# Shaping a minibinder for an Aha1-like domain

The target is a gammaproteobacterial protein containing an Activator of Hsp90 ATPase homologue 1/2-like C-terminal domain. Its binding site combines an exposed strand with a largely hydrophobic surface of helices and loops.

Target sequence: MVSEQLSMFEGQSQNPAPTDKPSTIYLTKTVNASNQKVFDQWLMPVFIGEWMFGPKVQQEQVVSLENKVRKGGEFAFKVIRKGTEIEHSGEYIELDVPNKLVFSWSDSLHRSSKSRVTALFQEANNKTRLKIIIKLDPKLYNEKDSLKNQWSARCSALAAKFK

Starting binder, 69 residues: MAVVEAEVNEDGDELTFILNLNPSPEERAKYILIALLKMREGLRKFYKARGLDAEEPLKEVEAEIKKNQ

Here is the predicted structure of the unmutated complex.
């Protein structure tokens, strides 16, 4: 962006998200596996480390993955990204195994922010339509595109495990 | 040092897993194998507690175990 263009906008603030409108990410990915196999990838930390934090998404090193899979159970996923340790944490709000997960999602780069993730695993014709719905914390308004790209890459990495 | 724990509670409705890895890539496959071996019975109980047959997920776990042996 050229500085002349920036000076033309000097009387305008950055485009903050409206306080009363949710910022929501929607993703859909077809996976060539049963919904139970796809759901299983979200339960086992060994698999989570491979698709969610693997090299197909970005350069990350997994430090620890803790996962208490029950309603009210907590998780904590720690990675190193570009020399910075980042913890992703949350709590399971709903588990409808193997059809649906709802959990809170926070990270250590955006303290006090809390988003809500819904994962739907809709099986048809021996395939699963994975739908991810992320209701972003309003504080993350300027991170939406970055977060959508990251989760899209995660969904693609998951799908690539089942060709 | 790396720590691998994988447990299912008595009621079968909670799966607890801790995979704390040394940042040594050459040892990662060893700890992944240990984690997979610990998870088999836990996964069976987890699905059974929800009225689901665990055989399909267990086949996937067994396949991953063979790939890491």

The binder's second strand pairs with the target's Val63–Val69 stretch, while its helices cover target residues including Met44, Val46, Phe47 and Val97. All structures and outcomes here are computational predictions, assessed at the interface rather than measured.

## Candidate 1: E14F+F46V+E60Y

Q: The binder's strand residue Glu14 forms a salt bridge with target Arg70. In its helices, Phe46 touches target Leu43, Val69 and Val97, and Glu60 touches target Phe162. What does E14F+F46V+E60Y do?

A: It is predicted to weaken binding greatly, and no reliable complex emerges. Lost charge pairing or hydrophobic bulk could be responsible, but the edits are not separated.

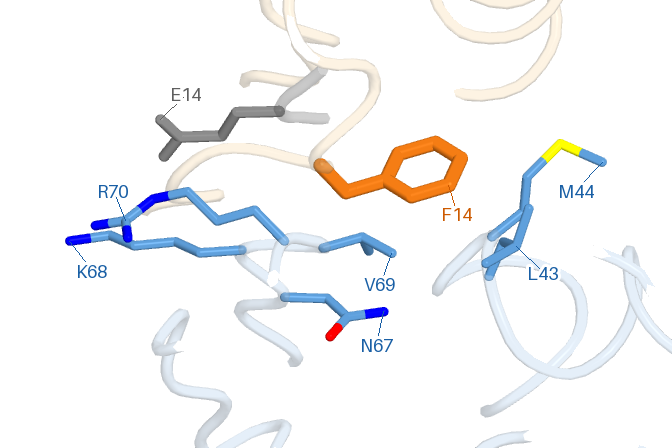
E14F overlaid on the earlier pose near target Val69 and Arg70, with the old side chain gray, the new one orange and target residues blue. Throughout, dashed lines are the polar contacts of just the one model drawn; the discussion ignores those that don't recur across predictions.

## Candidate 2: D13W+Y47S+E60F

Q: Binder loop residue Asp13 grazes target Val69 and Arg70, first-helix Tyr47 meets target Gln36 and Val97, and Glu60 meets target Phe162. How does D13W+Y47S+E60F fare?

A: The modelled interaction gets much weaker. The binder cannot be placed with confidence, so contacts cannot identify the cause.

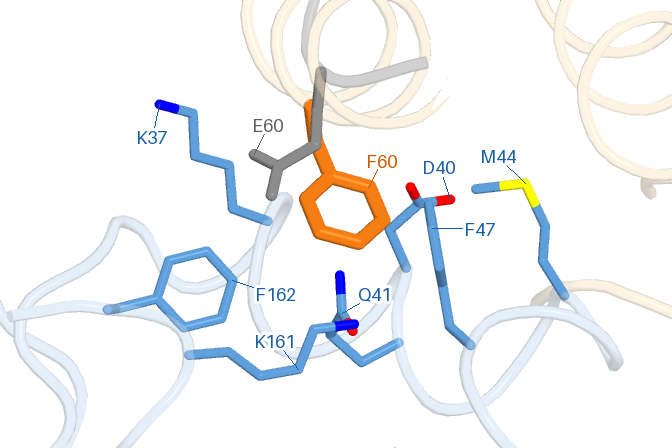
E60F overlaid on the earlier pose near target Lys37, Phe47 and Phe162.

## Candidate 3: I18T

Q: Ile18, on the binder's strand, rests against target Glu66. What follows from I18T?

A: It is predicted to weaken binding. Thr18 only brushes target Leu65, and the lost packing probably outweighs a new hydrogen bond from binder Tyr47 to target Asp40.

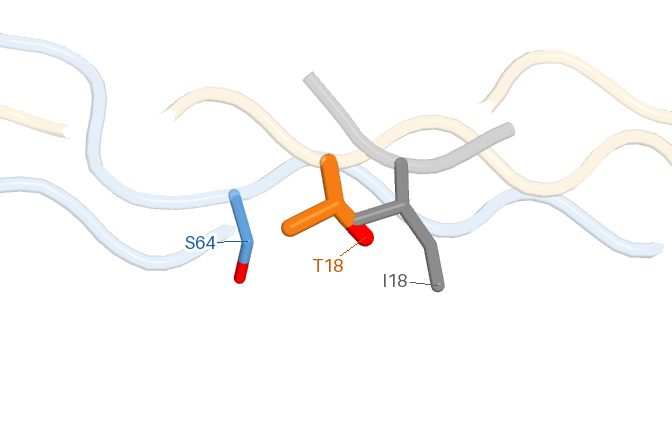
I18T near target Ser64, with the old binder overlaid on the new pose.

## Candidate 4: L52A

Q: Leu52, in the loop between the binder's helices, lies against target Val97 and Pro98. What about L52A?

A: The modelled interaction weakens sharply, leaving no dependable pose. Alanine is probably too short to cover this hydrophobic spot.

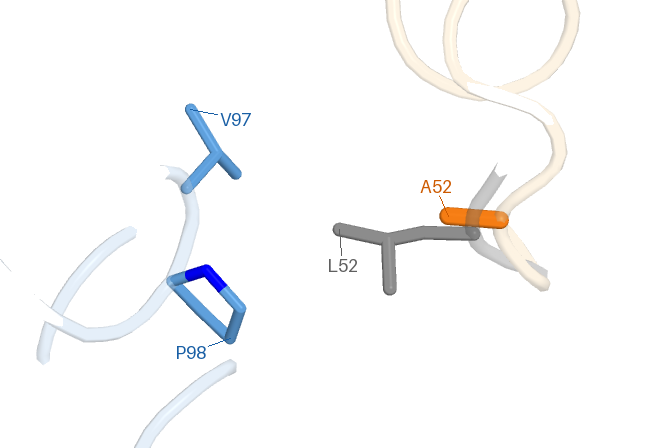
L52A beside target Val97 and Pro98.

## Candidate 5: E60Y

Q: Glu60, in the binder's second helix, touches target Phe162. What does E60Y do alone?

A: It is predicted to strengthen binding greatly, giving the best design so far. Tyr60 reaches target Phe47 as well as Phe162, neighbours that plausibly suit a ring better than a charge. The strand pairing also slides: binder Asp13 replaces Leu15 as backbone partner to target Val69 and forms a salt bridge with target Arg70. Candidate 1's loss therefore probably involves its other edits.

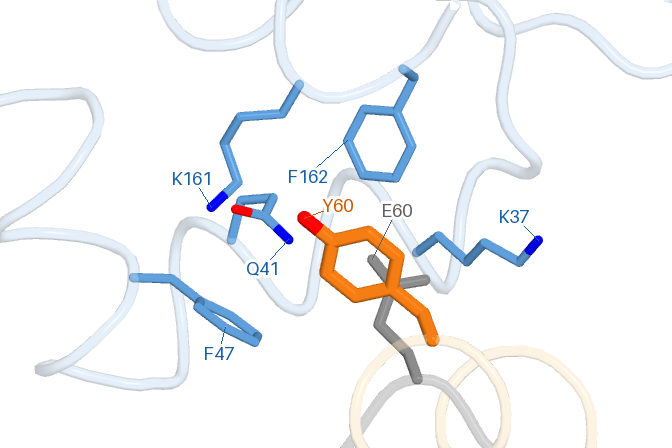
E60Y among target Lys37, Phe47 and Phe162.

## Candidate 6: D13I

Q: With E60Y carried forward, binder Asp13 holds the target's Val69 backbone and Arg70 side chain. What happens with D13I?

A: The modelled interaction gets far weaker. Ile13 keeps the backbone hydrogen bond and touches target Leu43, but this apparently cannot replace the salt bridge.

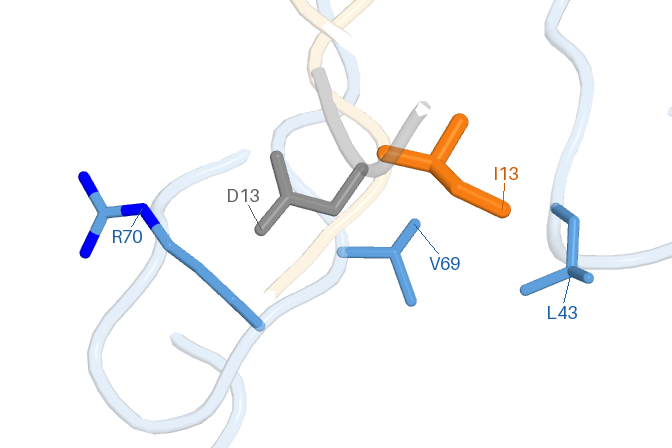
D13I near target Leu43, Val69 and Arg70.

## Candidate 7: L36R

Q: Leu36, in the binder's first helix, leans on target Phe47. How does L36R compare?

A: Binding is predicted to weaken substantially. Arg36 touches target Val46 and pairs with target Glu50, but the binder shifts and loses its Asp13 bonds. The new salt bridge seems a poor trade for these and the Phe47 contact.

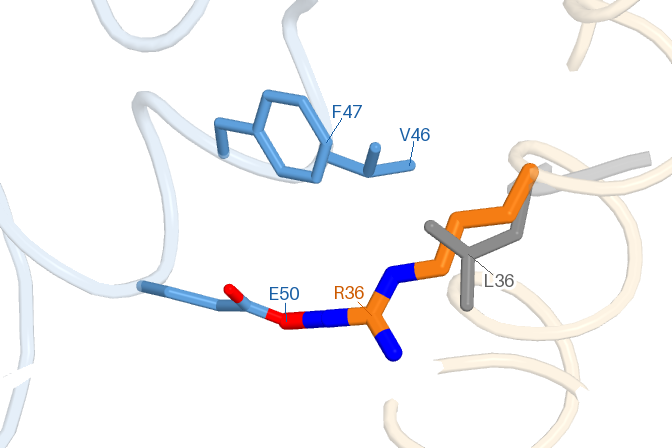
L36R near target Val46, Phe47 and Glu50.

## Candidate 8: T16D+M39E+P57L

Q: The binder's strand residue Thr16 touches target Glu66, first-helix Met39 covers target Met44, Pro45 and Val46, and second-helix Pro57 meets target Gln36. What comes of T16D+M39E+P57L?

A: The modelled interaction becomes much weaker. Without a trustworthy pose, no single edit can be blamed.

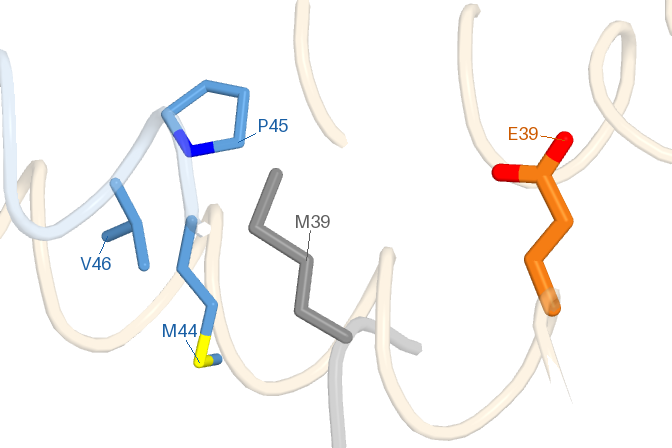
M39E overlaid on the earlier pose near target Met44, Pro45 and Val46.

## Candidate 9: D13Q

Q: Binder Asp13 bonds with target Val69 and Arg70. What does the polar but uncharged D13Q do?

A: It is predicted to weaken binding severely. The pose moves, and Gln13 scarcely reaches target Val69. Both isoleucine and glutamine lose ground, suggesting that the negative charge matters.

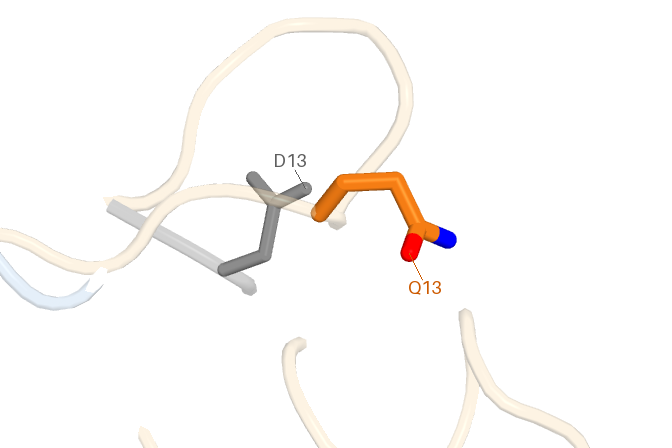
D13Q, with the old binder overlaid on the new pose and no target residue close enough to draw.

## Candidate 10: T16D

Q: Binder Thr16 sits against target Glu66. What does T16D do by itself?

A: The modelled interaction gets far weaker. Asp16 touches target Lys68 and pairs with target Arg70, while the pose shifts and binder Asp13 loses its bonds. The added acid may compete for that arginine, drawing the strand back toward its starting alignment.

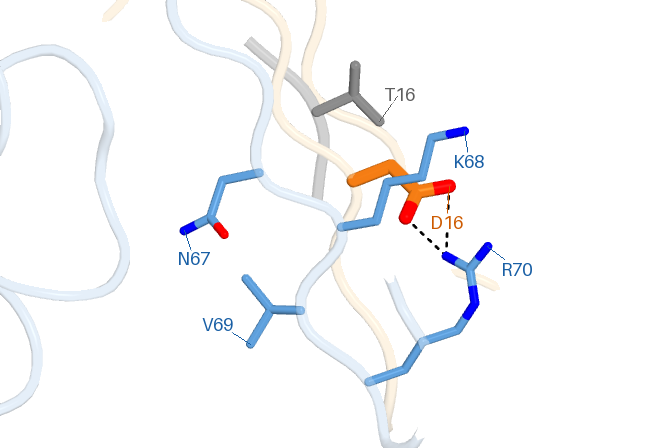
T16D near target Lys68 and Arg70, with the old binder overlaid on the new pose.

## Candidate 11: F46Y

Q: Binder Phe46 nestles among target Phe39, Leu43, Val69 and Val97. What happens when F46Y adds a hydroxyl?

A: Predicted binding weakens greatly. Tyr46 keeps target Leu43 and Val97 but loses Phe39 and Val69. This hydrophobic pocket probably accommodates a polar tip poorly.

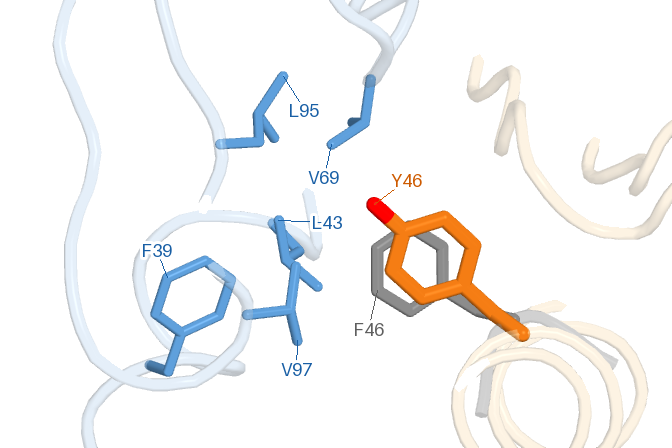
F46Y among target Phe39, Leu43, Val69 and Val97.

## Candidate 12: N22T+A54L+Y60I

Q: Binder loop residues Asn22 and Ala54 skim target Gln61 and Gln36 respectively, while Tyr60 contacts target Phe47 and Phe162. Where does N22T+A54L+Y60I lead?

A: The modelled interaction gets much weaker. The binder shifts, neither loop residue makes lasting contact, and Ile60 touches target Lys37 instead of the phenylalanines. Losing the ring is a plausible cause, though it is not tested alone.

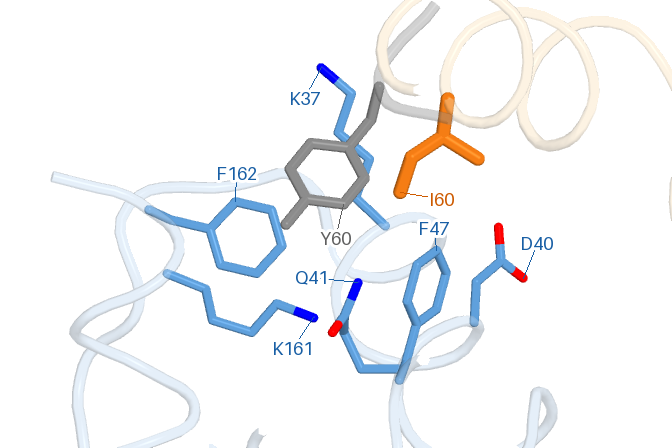
Y60I near target Lys37, Phe47 and Phe162.

## Candidate 13: L19M+R50E+Y60V

Q: On the binder, strand residue Leu19 pairs with target Val63, first-helix Arg50 touches target Val97, and Tyr60 meets target Phe47 and Phe162. What about L19M+R50E+Y60V?

A: These edits are predicted to weaken binding sharply. Met19 pairs with target Leu65 instead, Glu50 hardly reaches target Val97, and Val60 touches target Lys37 and Phe47 but loses Phe162. Strand slippage and reduced packing may both contribute.

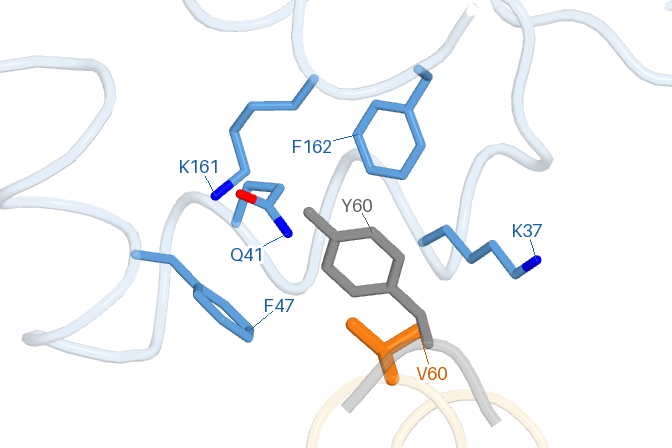
Y60V near target Lys37, Phe47 and Phe162.

## Candidate 14: M39E+L52I+Y60F

Q: Binder Met39 covers target Met44, Pro45 and Val46, Leu52 touches target Val97, and Tyr60 meets target Phe47 and Phe162. How does M39E+L52I+Y60F fare?

A: The modelled interaction gets stronger, making this the best design so far. Glu39 keeps methionine's contacts and adds a hydrogen bond to the target's Val46 backbone. Ile52 retains target Val97, and Phe60 touches target Lys37 alongside the phenylalanines. Adding contacts while preserving packing probably helps, but the gain belongs to the edits as a set.

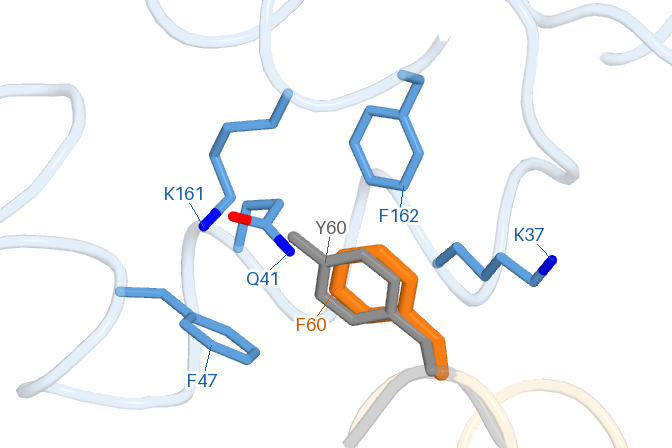
Y60F among target Lys37, Phe47 and Phe162.

## Candidate 15: T16D

Q: With M39E+L52I+Y60F carried forward, binder Thr16 only grazes target Pro45, Leu65 and Glu66. What does T16D do here?

A: Again, it is predicted to weaken binding greatly. Asp16 engages target Lys68 and Arg70 while binder Asp13 loses its bonds, supporting the idea of competition for the arginine.

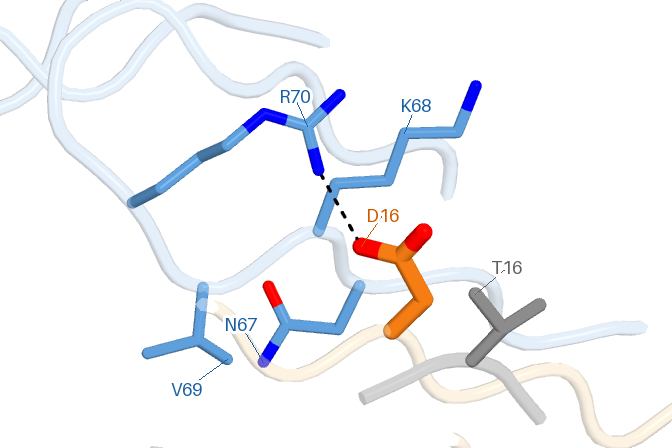
T16D beside target Lys68 and Arg70, with the old binder overlaid on the new pose.

## Candidate 16: T16D+L43V+V61I

Q: Binder Thr16 brushes the target's strand, first-helix Leu43 touches target Asp40 and Met44, and second-helix Val61 touches target Met44 and Phe47. What follows from T16D+L43V+V61I?

A: The modelled interaction becomes far weaker. Val43 loses target Asp40, Ile61 keeps valine's partners, and Asp16 again pairs with target Arg70. T16D alone could explain the loss, leaving the other edits' effects uncertain.

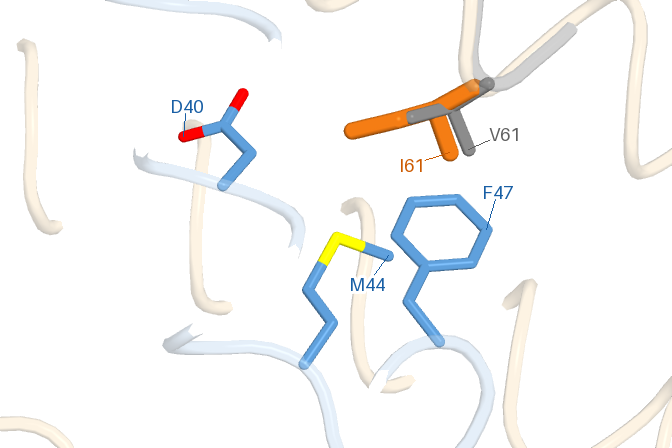
V61I near target Asp40, Met44 and Phe47.

## The final design

Candidate 14 is the best overall. It differs from the start by M39E+L52I+E60F and is predicted to bind much more strongly, with a confidently modelled interface.

Final sequence: MAVVEAEVNEDGDELTFILNLNPSPEERAKYILIALLKEREGLRKFYKARGIDAEEPLKFVEAEIKKNQ

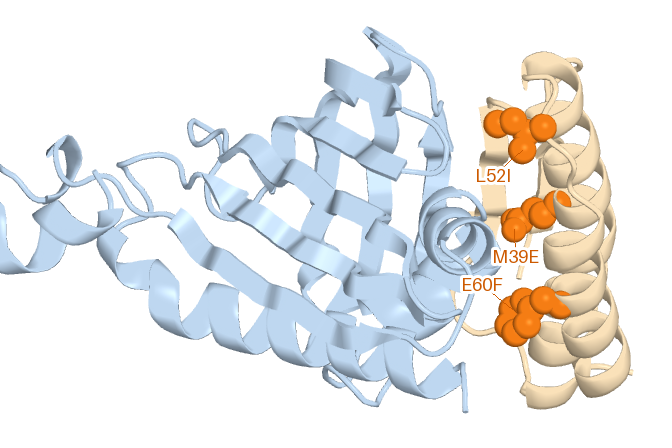
The final complex, with the target pale blue, the binder pale orange and the M39E+L52I+E60F side chains as orange spheres.

## What this target wants

The predictions favor an aromatic ring at binder position 60, against target Phe47 and Phe162. They also favor phenylalanine at binder position 46 for the hydrophobic pocket, leucine at 36 beside target Phe47, and leucine or isoleucine at 52 over target Val97. Binder position 39 accepts methionine or, alongside the final edits, glutamate, both long enough to cover target Met44 through Val46.

Along the strand, the favored alignment pairs the backbones of binder residues 13, 15, 17 and 19 with target Val69, Asn67, Leu65 and Val63, while binder Asp13 and Glu14 engage target Arg70.

On the binder, the predictions argue against neutralizing Asp13, shrinking Ile18 to threonine or Leu52 to alanine, and adding a hydroxyl to Phe46. They also disfavor aspartate at 16 and arginine at 36, whose new salt bridges come with the loss of the favored strand pairing.